Interviewer: Which surface of the target, a DUF5655 domain-containing protein, does this 92-residue minibinder cover?

The target sequence is MDIQTFFASFPESYKIYLVVNEVIDALGPSVVQITTSQIRYTASHHFAYLWIPGRYQKGRVAPLVLSIPLPYVDATVEWKEVVEVSPKVFMHHKELWTSSDLDHRLVHILRSSYAQ

The starting binder is DEEEKFLKELLELAIDLYPLKEILTALRSGDDGSEAYDELIEEFEEYEQEYEAIKEEVKKANAFGSRIKKLLEDVENILEGIRRIIRRRRRQ

Structure prediction before any mutation:
């Protein structure tokens, strides 16, 4: 699957994705994999995931979710949810309603995950 | 080091499963078991196949240290949690 197919019915999600993708490109080299449900970014490890809630849910939902694994629980960003995957890995889910939701605090967390 | 390789693979698989688990949980509260749901189940089955492949490599390497056993158990529990979500939806 390619990016155009993934976002074909979701132009609002695509606009936000372009900003997220630019930020992630600026972190350094990464590999992008696209599955049916999500986009995964990999450097030394899998450090970020994007998915579209509107593909699976009706009603007013966020255009995009960014999911970030960290070895700790972050308290600086207002997360939709933080889930313990294991004692050493915590998955952080952030709703992105507009590209402005990708603020400096969230970018710092992305950089932290990338650098792990 | 084979142990560190397996630990990394198992941990990354566990991490990969969580966005999918979040999506399936959200979809459970929705109203549709349509084509989108079937595609998610196919994606989940690919992860199950990856897990089985890793387990087979661990067996071949006889690499059953305590850390690998713990991560195998953790991944198995995540997989079973997702299977329960899928089963509950099919009953509704």
């Amino acid at each position: 699957m390619d990016i155009q197919t993934f976002f074909a019915s979701f132009p609002e999600s695509y606009k936000i994705y372009l900003v997220v993708n630019e930020v992630i490109d600026a972190l350094g080299p990464s590999v992008v994999q696209i599955t049916t449900s999500q986009i995964r970014y990999t450097a030394s490890h899998h450090f970020a995931y994007l998915w579209i809630p509107g593909r699976y849910q009706k009603g007013r939902v966020a255009p995009l979710v960014l999911s970030i694994p960290l070895p700790y629980v972050d308290a600086t960003v207002e997360w939709k949810e933080v889930v313990e995957v294991s004692p050493k890995v915590f998955m952080h889910h952030k709703e992105l309603w507009t590209s402005s939701d990708l603020d400096h605090r969230l970018v710092h967390i992305l950089r932290s995950s990338y650098a792990q | 080091d084979e142990e560190e390789k397996f630990l990394k693979e198992l941990l990354e698989l566990a991490i990969d499963l969580y966005p999918l688990k979040e999506i399936l949980t959200a979809l459970r509260s929705g109203d549709d078991g349509s084509e989108a749901y079937d595609e998610l189940i196919e994606e989940f089955e690919e992860y199950e196949q990856e897990y089985e492949a890793i387990k087979e490599e661990v067996k071949k390497a006889n690499a059953f240290g305590s850390r690998i056993k713990k991560l195998l158990e953790d991944v198995e529990n995540i997989l079973e949690g997702i299977r329960r979500i899928i089963r509950r939806r099919r009953r509704q």

Designer: It covers a face of strands and the adjoining loops. Binder helix 1 lies across target Tyr49, Trp51 and Met91, while helix 2 meets target Thr35, Ser37 and the helical Tyr56. All structures and binding effects here are computed estimates, untested by experiment.

Interviewer: True or false: the P19I mutant binds less tightly than the starting design.

Designer: False; predicted binding is roughly equal. Isoleucine touches the same target residues as proline, Gln38, Tyr49 and Met91. The start remains the working design.

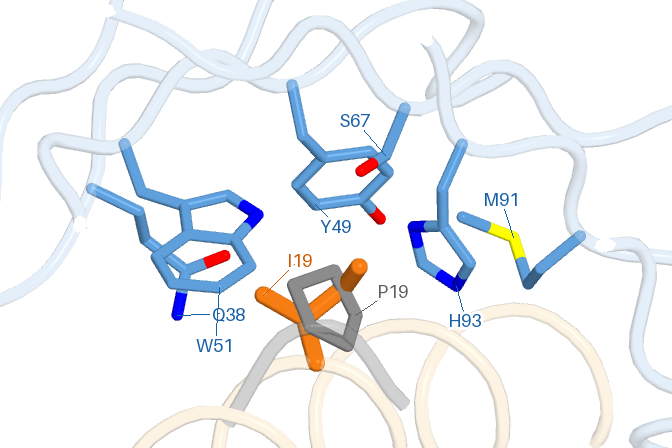
P19I, with the old side chain gray, the new one orange, and target residues including Gln38, Tyr49 and Met91 blue. The close-ups each come from a single predicted structure, whose polar contacts are dashed; the text goes by what most predictions agree on, which may be fewer bonds.

Interviewer: Is the L40W mutant a weaker or stronger partner?

Designer: Weaker, the model suggests. In helix 2, binder Leu40 rests against target Tyr56, whereas tryptophan finds no lasting contact, perhaps because it is too bulky.

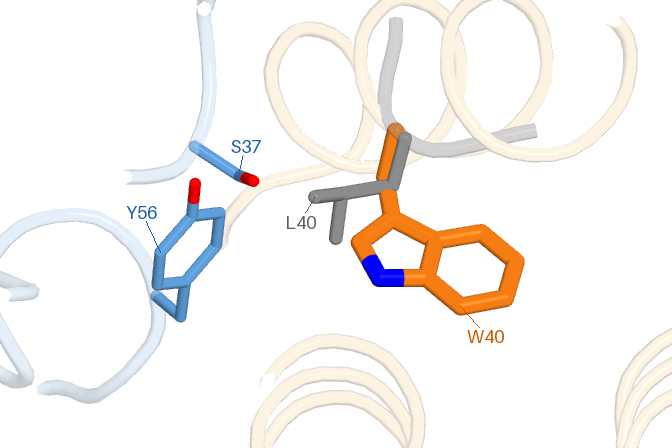
L40W beside target Ser37 and Tyr56.

Interviewer: Tell me whether E43Q affects binding.

Designer: It seems to: predicted binding weakens. Glutamine keeps hydrogen bonds to target Thr35 and Ser37 but loses the one to Ser37's backbone. Glutamate, with two accepting oxygens, may fit this site better.

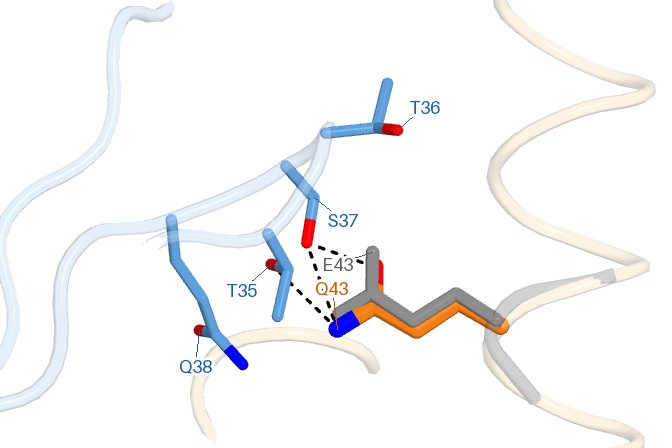
E43Q beside target Thr35, Thr36 and Ser37.

Interviewer: Is I23Y bad news for binding?

Designer: Yes, in the prediction. Tyrosine keeps target Trp51 and Tyr56 and adds hydrogen bonds to the target backbone, but binder Tyr18 loses target Val85 and Met91. The larger ring may shift helix 1.

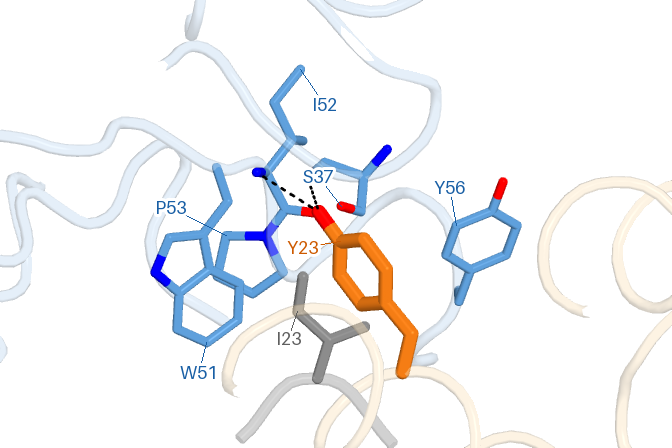
I23Y among target Ser37, Trp51, Ile52 and Tyr56.

Interviewer: True or false: combining E12D, L20Q, E22Q and E43Y loosens binding.

Designer: True, and the predicted loss is large. The original side chains reach target His46, Trp51 and Ser37, among others, but the mutant cannot be placed reliably, so I cannot blame any one swap.

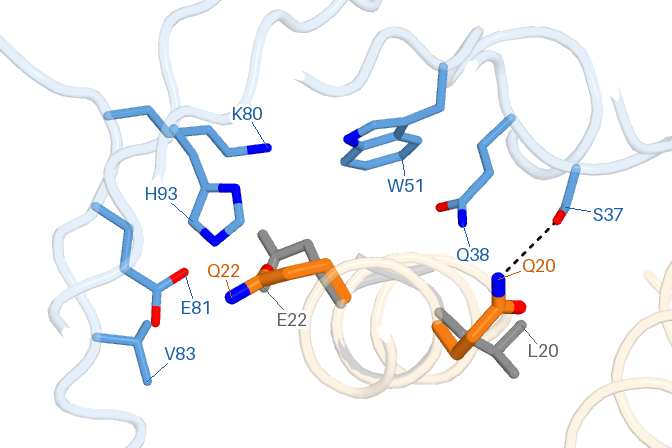
E22Q and L20Q near target Ser37, Gln38, Trp51 and Lys80.

Interviewer: Does I15L make a weaker or stronger partner?

Designer: Stronger, by prediction, and it becomes the working design. Leucine keeps target Tyr49 and Pro69 and trades Val89 for Met91. Its branching may suit this hydrophobic patch, and leucine generally favors helices more than isoleucine does.

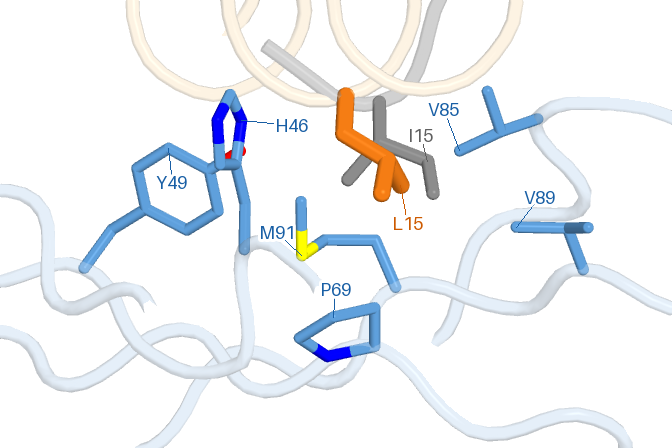
I15L among target Tyr49, Pro69, Val89 and Met91.

Interviewer: Tell me whether E12N, P19I, A26L and L27I together affect binding.

Designer: Modelled binding improves, and all four carry forward. Binder Asn12 adds a hydrogen bond to the backbone of target His46, and binder Leu26 reaches target Trp51 and Gln57, where alanine only grazes Gln57. The two isoleucines keep their predecessors' partners. The new contacts plausibly help, though the credit is shared.

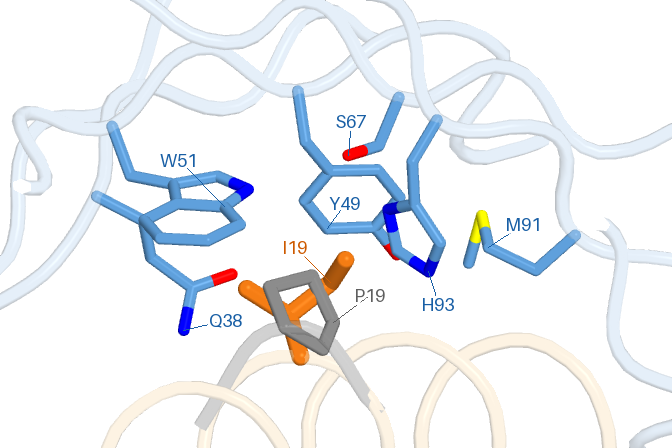
P19I near target Gln38, Tyr49, Trp51 and Met91.

Interviewer: Is the set D16E, L26E, L40V and D74E bad news?

Designer: Yes, predicted binding falls sharply. Binder Glu16 keeps the salt bridge to target Arg40 but loses His46 and Tyr49. Binder Glu26 gives up target Trp51, Val40 loses target Ser37, and Glu74 loses a hydrogen bond to target Ser86. Any of these could contribute.

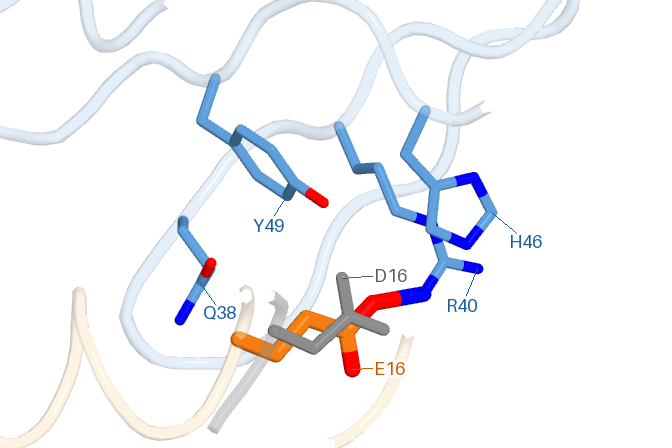
D16E beside target Gln38, Arg40, His46 and Tyr49.

Interviewer: True or false: the K8Y, N12L, E22R and L26I mutant binds less tightly than the working design.

Designer: True, as modelled. Binder Tyr8 and Leu12 forfeit hydrogen bonds to the target backbone at Ser44 and His46. That may outweigh binder Arg22's new salt bridge to target Glu81. Binder Ile26 keeps leucine's partners.

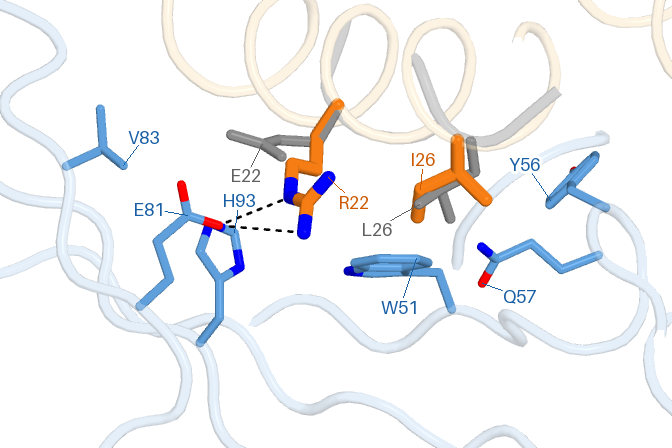
L26I and E22R near target Trp51, Gln57 and Glu81.

Interviewer: Weaker or stronger with L15F, I23M, Y47D and I78Y?

Designer: Much weaker, the prediction says. Binder Phe15 and Tyr78 add hydrophobic contacts and Met23 keeps isoleucine's, but Asp47 makes none that lasts. Binder Asn12 and Asp16 also lose some of their original hydrogen bonds, so the added bulk may disturb that polar cluster.

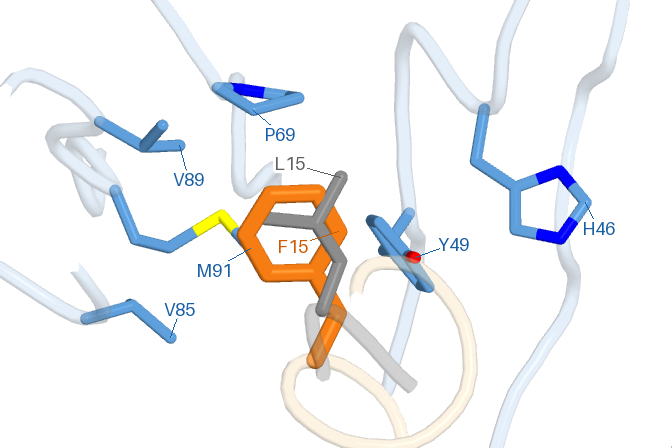
L15F among target Tyr49, Pro69, Val85 and Met91.

Interviewer: Tell me whether E2I, A36L, K70E and D74S change binding.

Designer: They seem to: computed binding improves, and all four join the working design. Binder Leu36 still meets target Tyr56, binder Glu70 and Ser74 in helix 3 still meet target Pro87 and Ser86, and binder Ile2 has no stable partner. With the same partners as before, the contacts leave the gain largely unexplained.

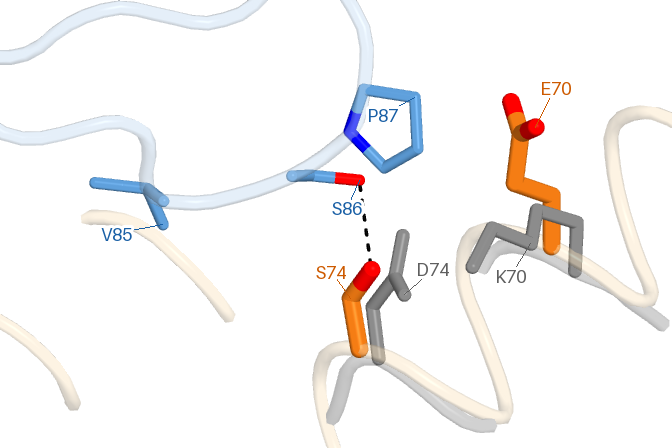
D74S and K70E beside target Val85, Ser86 and Pro87.

Interviewer: Are D16E, I27V, E70L and S74N bad news together?

Designer: Yes, binding is expected to weaken. Binder Glu16 again loses target Tyr49, and binder Asn74 moves its hydrogen bond from target Ser86 to the Val85 backbone. The other two keep their partners. Glutamate's extra length is a suspect, but it is not isolated.

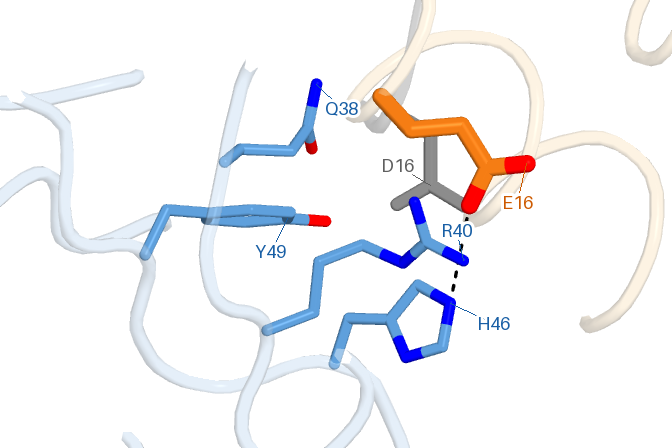
D16E near target Gln38, Arg40, His46 and Tyr49.

Interviewer: True or false: R28I, E39K, L40P and E70L together weaken binding.

Designer: True, by prediction. Binder Pro40 loses leucine's hold on target Thr36 and Ser37, and proline may distort helix 2. Binder Lys39 and Leu70 keep their partners, and removing binder Arg28's charge near target Lys58 does not rescue the set.

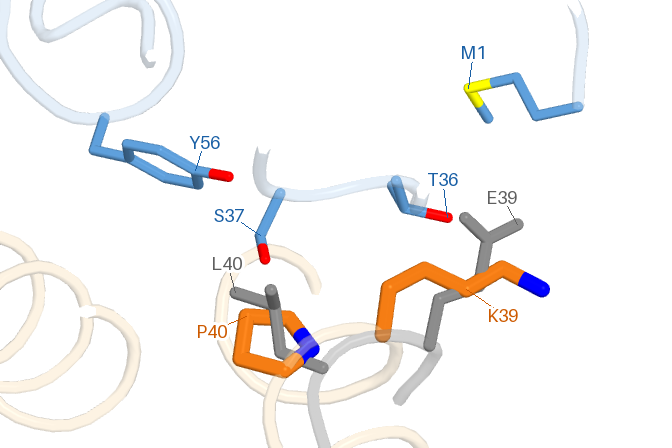
L40P and E39K beside target Thr36, Ser37 and Tyr56.

Interviewer: Is the D16S, I23A, R28V and V75I mutant weaker or stronger?

Designer: Apparently neither, in the model, so it is not kept. Binder Ser16 loses target Arg40 and Tyr49 but hydrogen-bonds to Gln38 and His46. Binder Ala23 keeps only target Tyr56, and binder Val28 and Ile75 make no stable contact. The salt bridge may be dispensable, or relief of repulsion from target Lys58 may offset its loss.

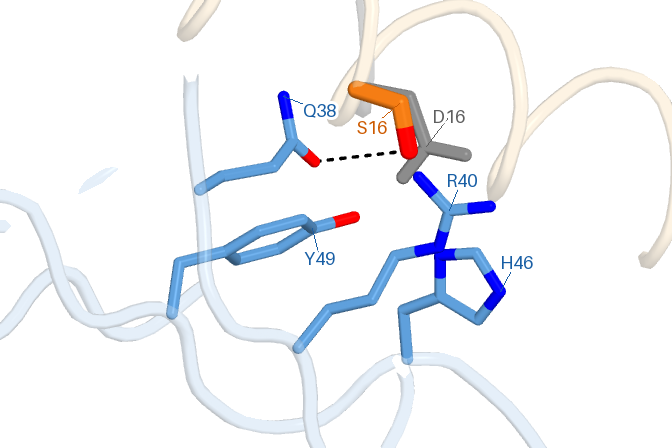
D16S beside target Gln38, Arg40, His46 and Tyr49.

Interviewer: Tell me whether E22I affects binding.

Designer: It isn't predicted to. Isoleucine removes a negative charge near target Glu81 and touches Trp51. Both look helpful, yet bring no clear gain, and glutamate stays.

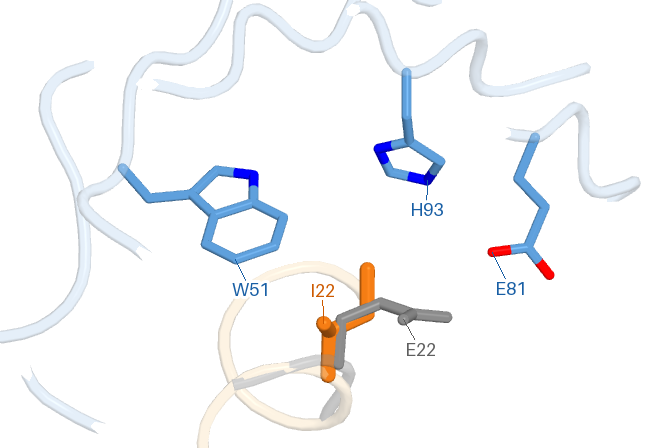
E22I near target Trp51, Glu81 and His93.

Interviewer: Is N12T bad news?

Designer: Yes, modelled binding weakens. Threonine still touches target His46 but loses the hydrogen bond to its backbone, and binder Asp16 loses contacts with target His46 and Tyr49. Asparagine's longer reach probably helps organize this cluster.

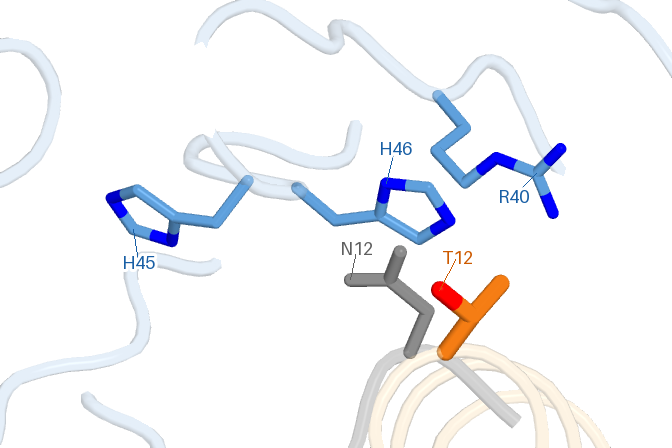
N12T beside target Arg40, His45 and His46.

Interviewer: True or false: the L72Q mutant binds less tightly.

Designer: False; computed binding is about the same. Neither side chain at this helix 3 position engages the target steadily, and leucine stays.

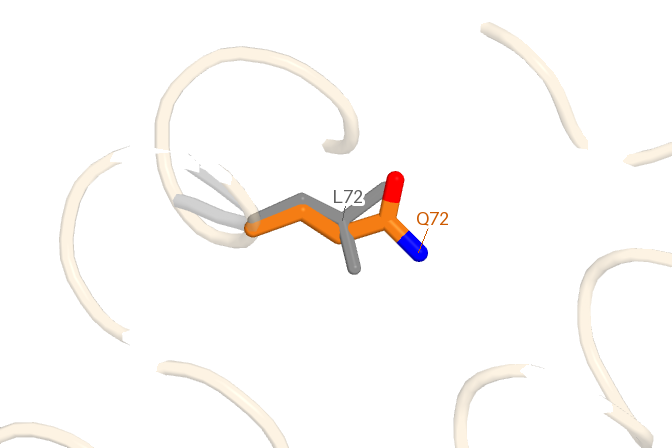
L72Q, with no target residue close enough to draw.

Interviewer: Does I23A alone make a weaker or stronger partner?

Designer: Neither, as predicted by the model, so isoleucine stays. Alanine loses target Ser37 and Trp51 but keeps Tyr56, which binder Leu26 now also touches, possibly compensating.

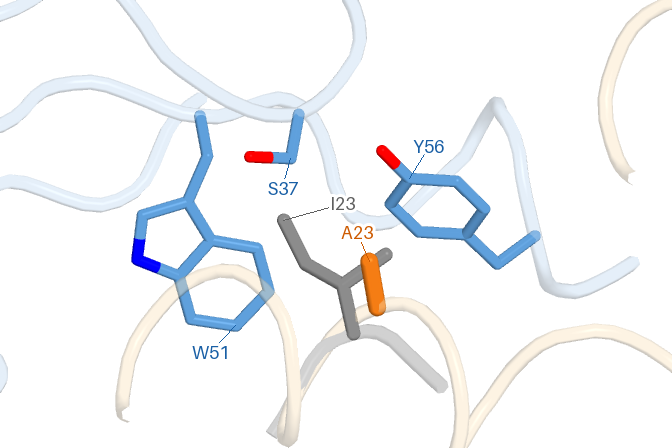
I23A beside target Ser37, Trp51 and Tyr56.

Interviewer: Tell me whether L15Y, Y18F, E22R and I27V affect binding.

Designer: They don't appear to in the prediction, and none is kept. Binder Tyr15 adds target Val89, binder Arg22 pairs with target Glu81, and the other two keep their partners. A ring at binder position 15 thus seems tolerable, at least in this company.

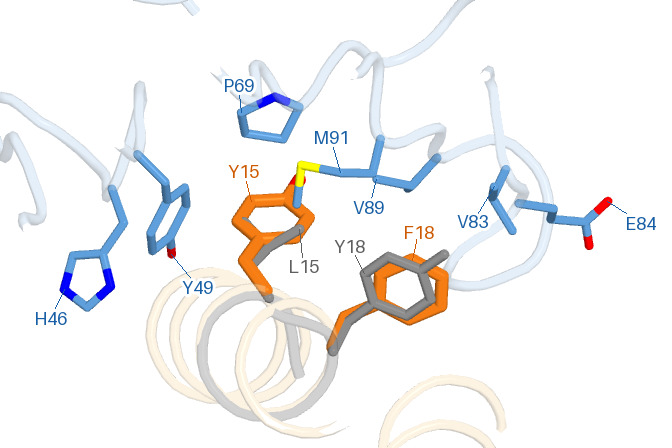
L15Y and Y18F among target Tyr49, Pro69, Val83 and Met91.

Interviewer: Which design comes out best overall?

Designer: The one carrying E2I, E12N, I15L, P19I, A26L, L27I, A36L, K70E and D74S. It is predicted to bind far better than the start, with a confidently modelled interface.

Its sequence is DIEEKFLKELLNLALDLYILKEILTLIRSGDDGSELYDELIEEFEEYEQEYEAIKEEVKKANAFGSRIKELLESVENILEGIRRIIRRRRRQ

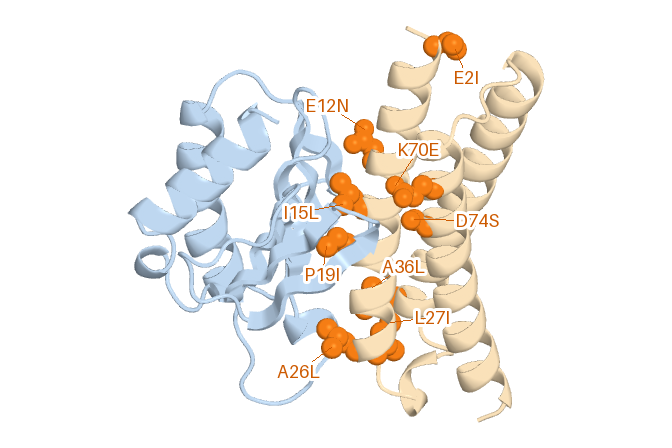
The whole final complex, with the target pale blue, the binder pale orange and side chains that differ from the start as orange spheres.

Interviewer: What does this target want from a binder?

Designer: The predictions favor a hydrophobic stripe along helix 1. Binder Leu15, Tyr18 and Ile19 cover the patch around target Tyr49 and Met91, and binder Ile23, Leu26 and the loop residue Ile27 cover target Trp51 and Tyr56. Of these, only Leu15 shows a gain by itself.

They also favor polar side chains that reach the target backbone: binder Asn12 at target His46, and binder Glu43 at target Ser37. Binder position 16 seems to suit a short polar residue, aspartate or perhaps serine, and position 40 suits leucine.

On the binder, they argue against tyrosine at 23, tryptophan at 40, threonine at 12 and glutamine at 43, and less certainly against proline at 40 and glutamate at 16. Extra packing or a new salt bridge does not reliably improve predicted binding, especially when existing hydrogen bonds are lost along the way.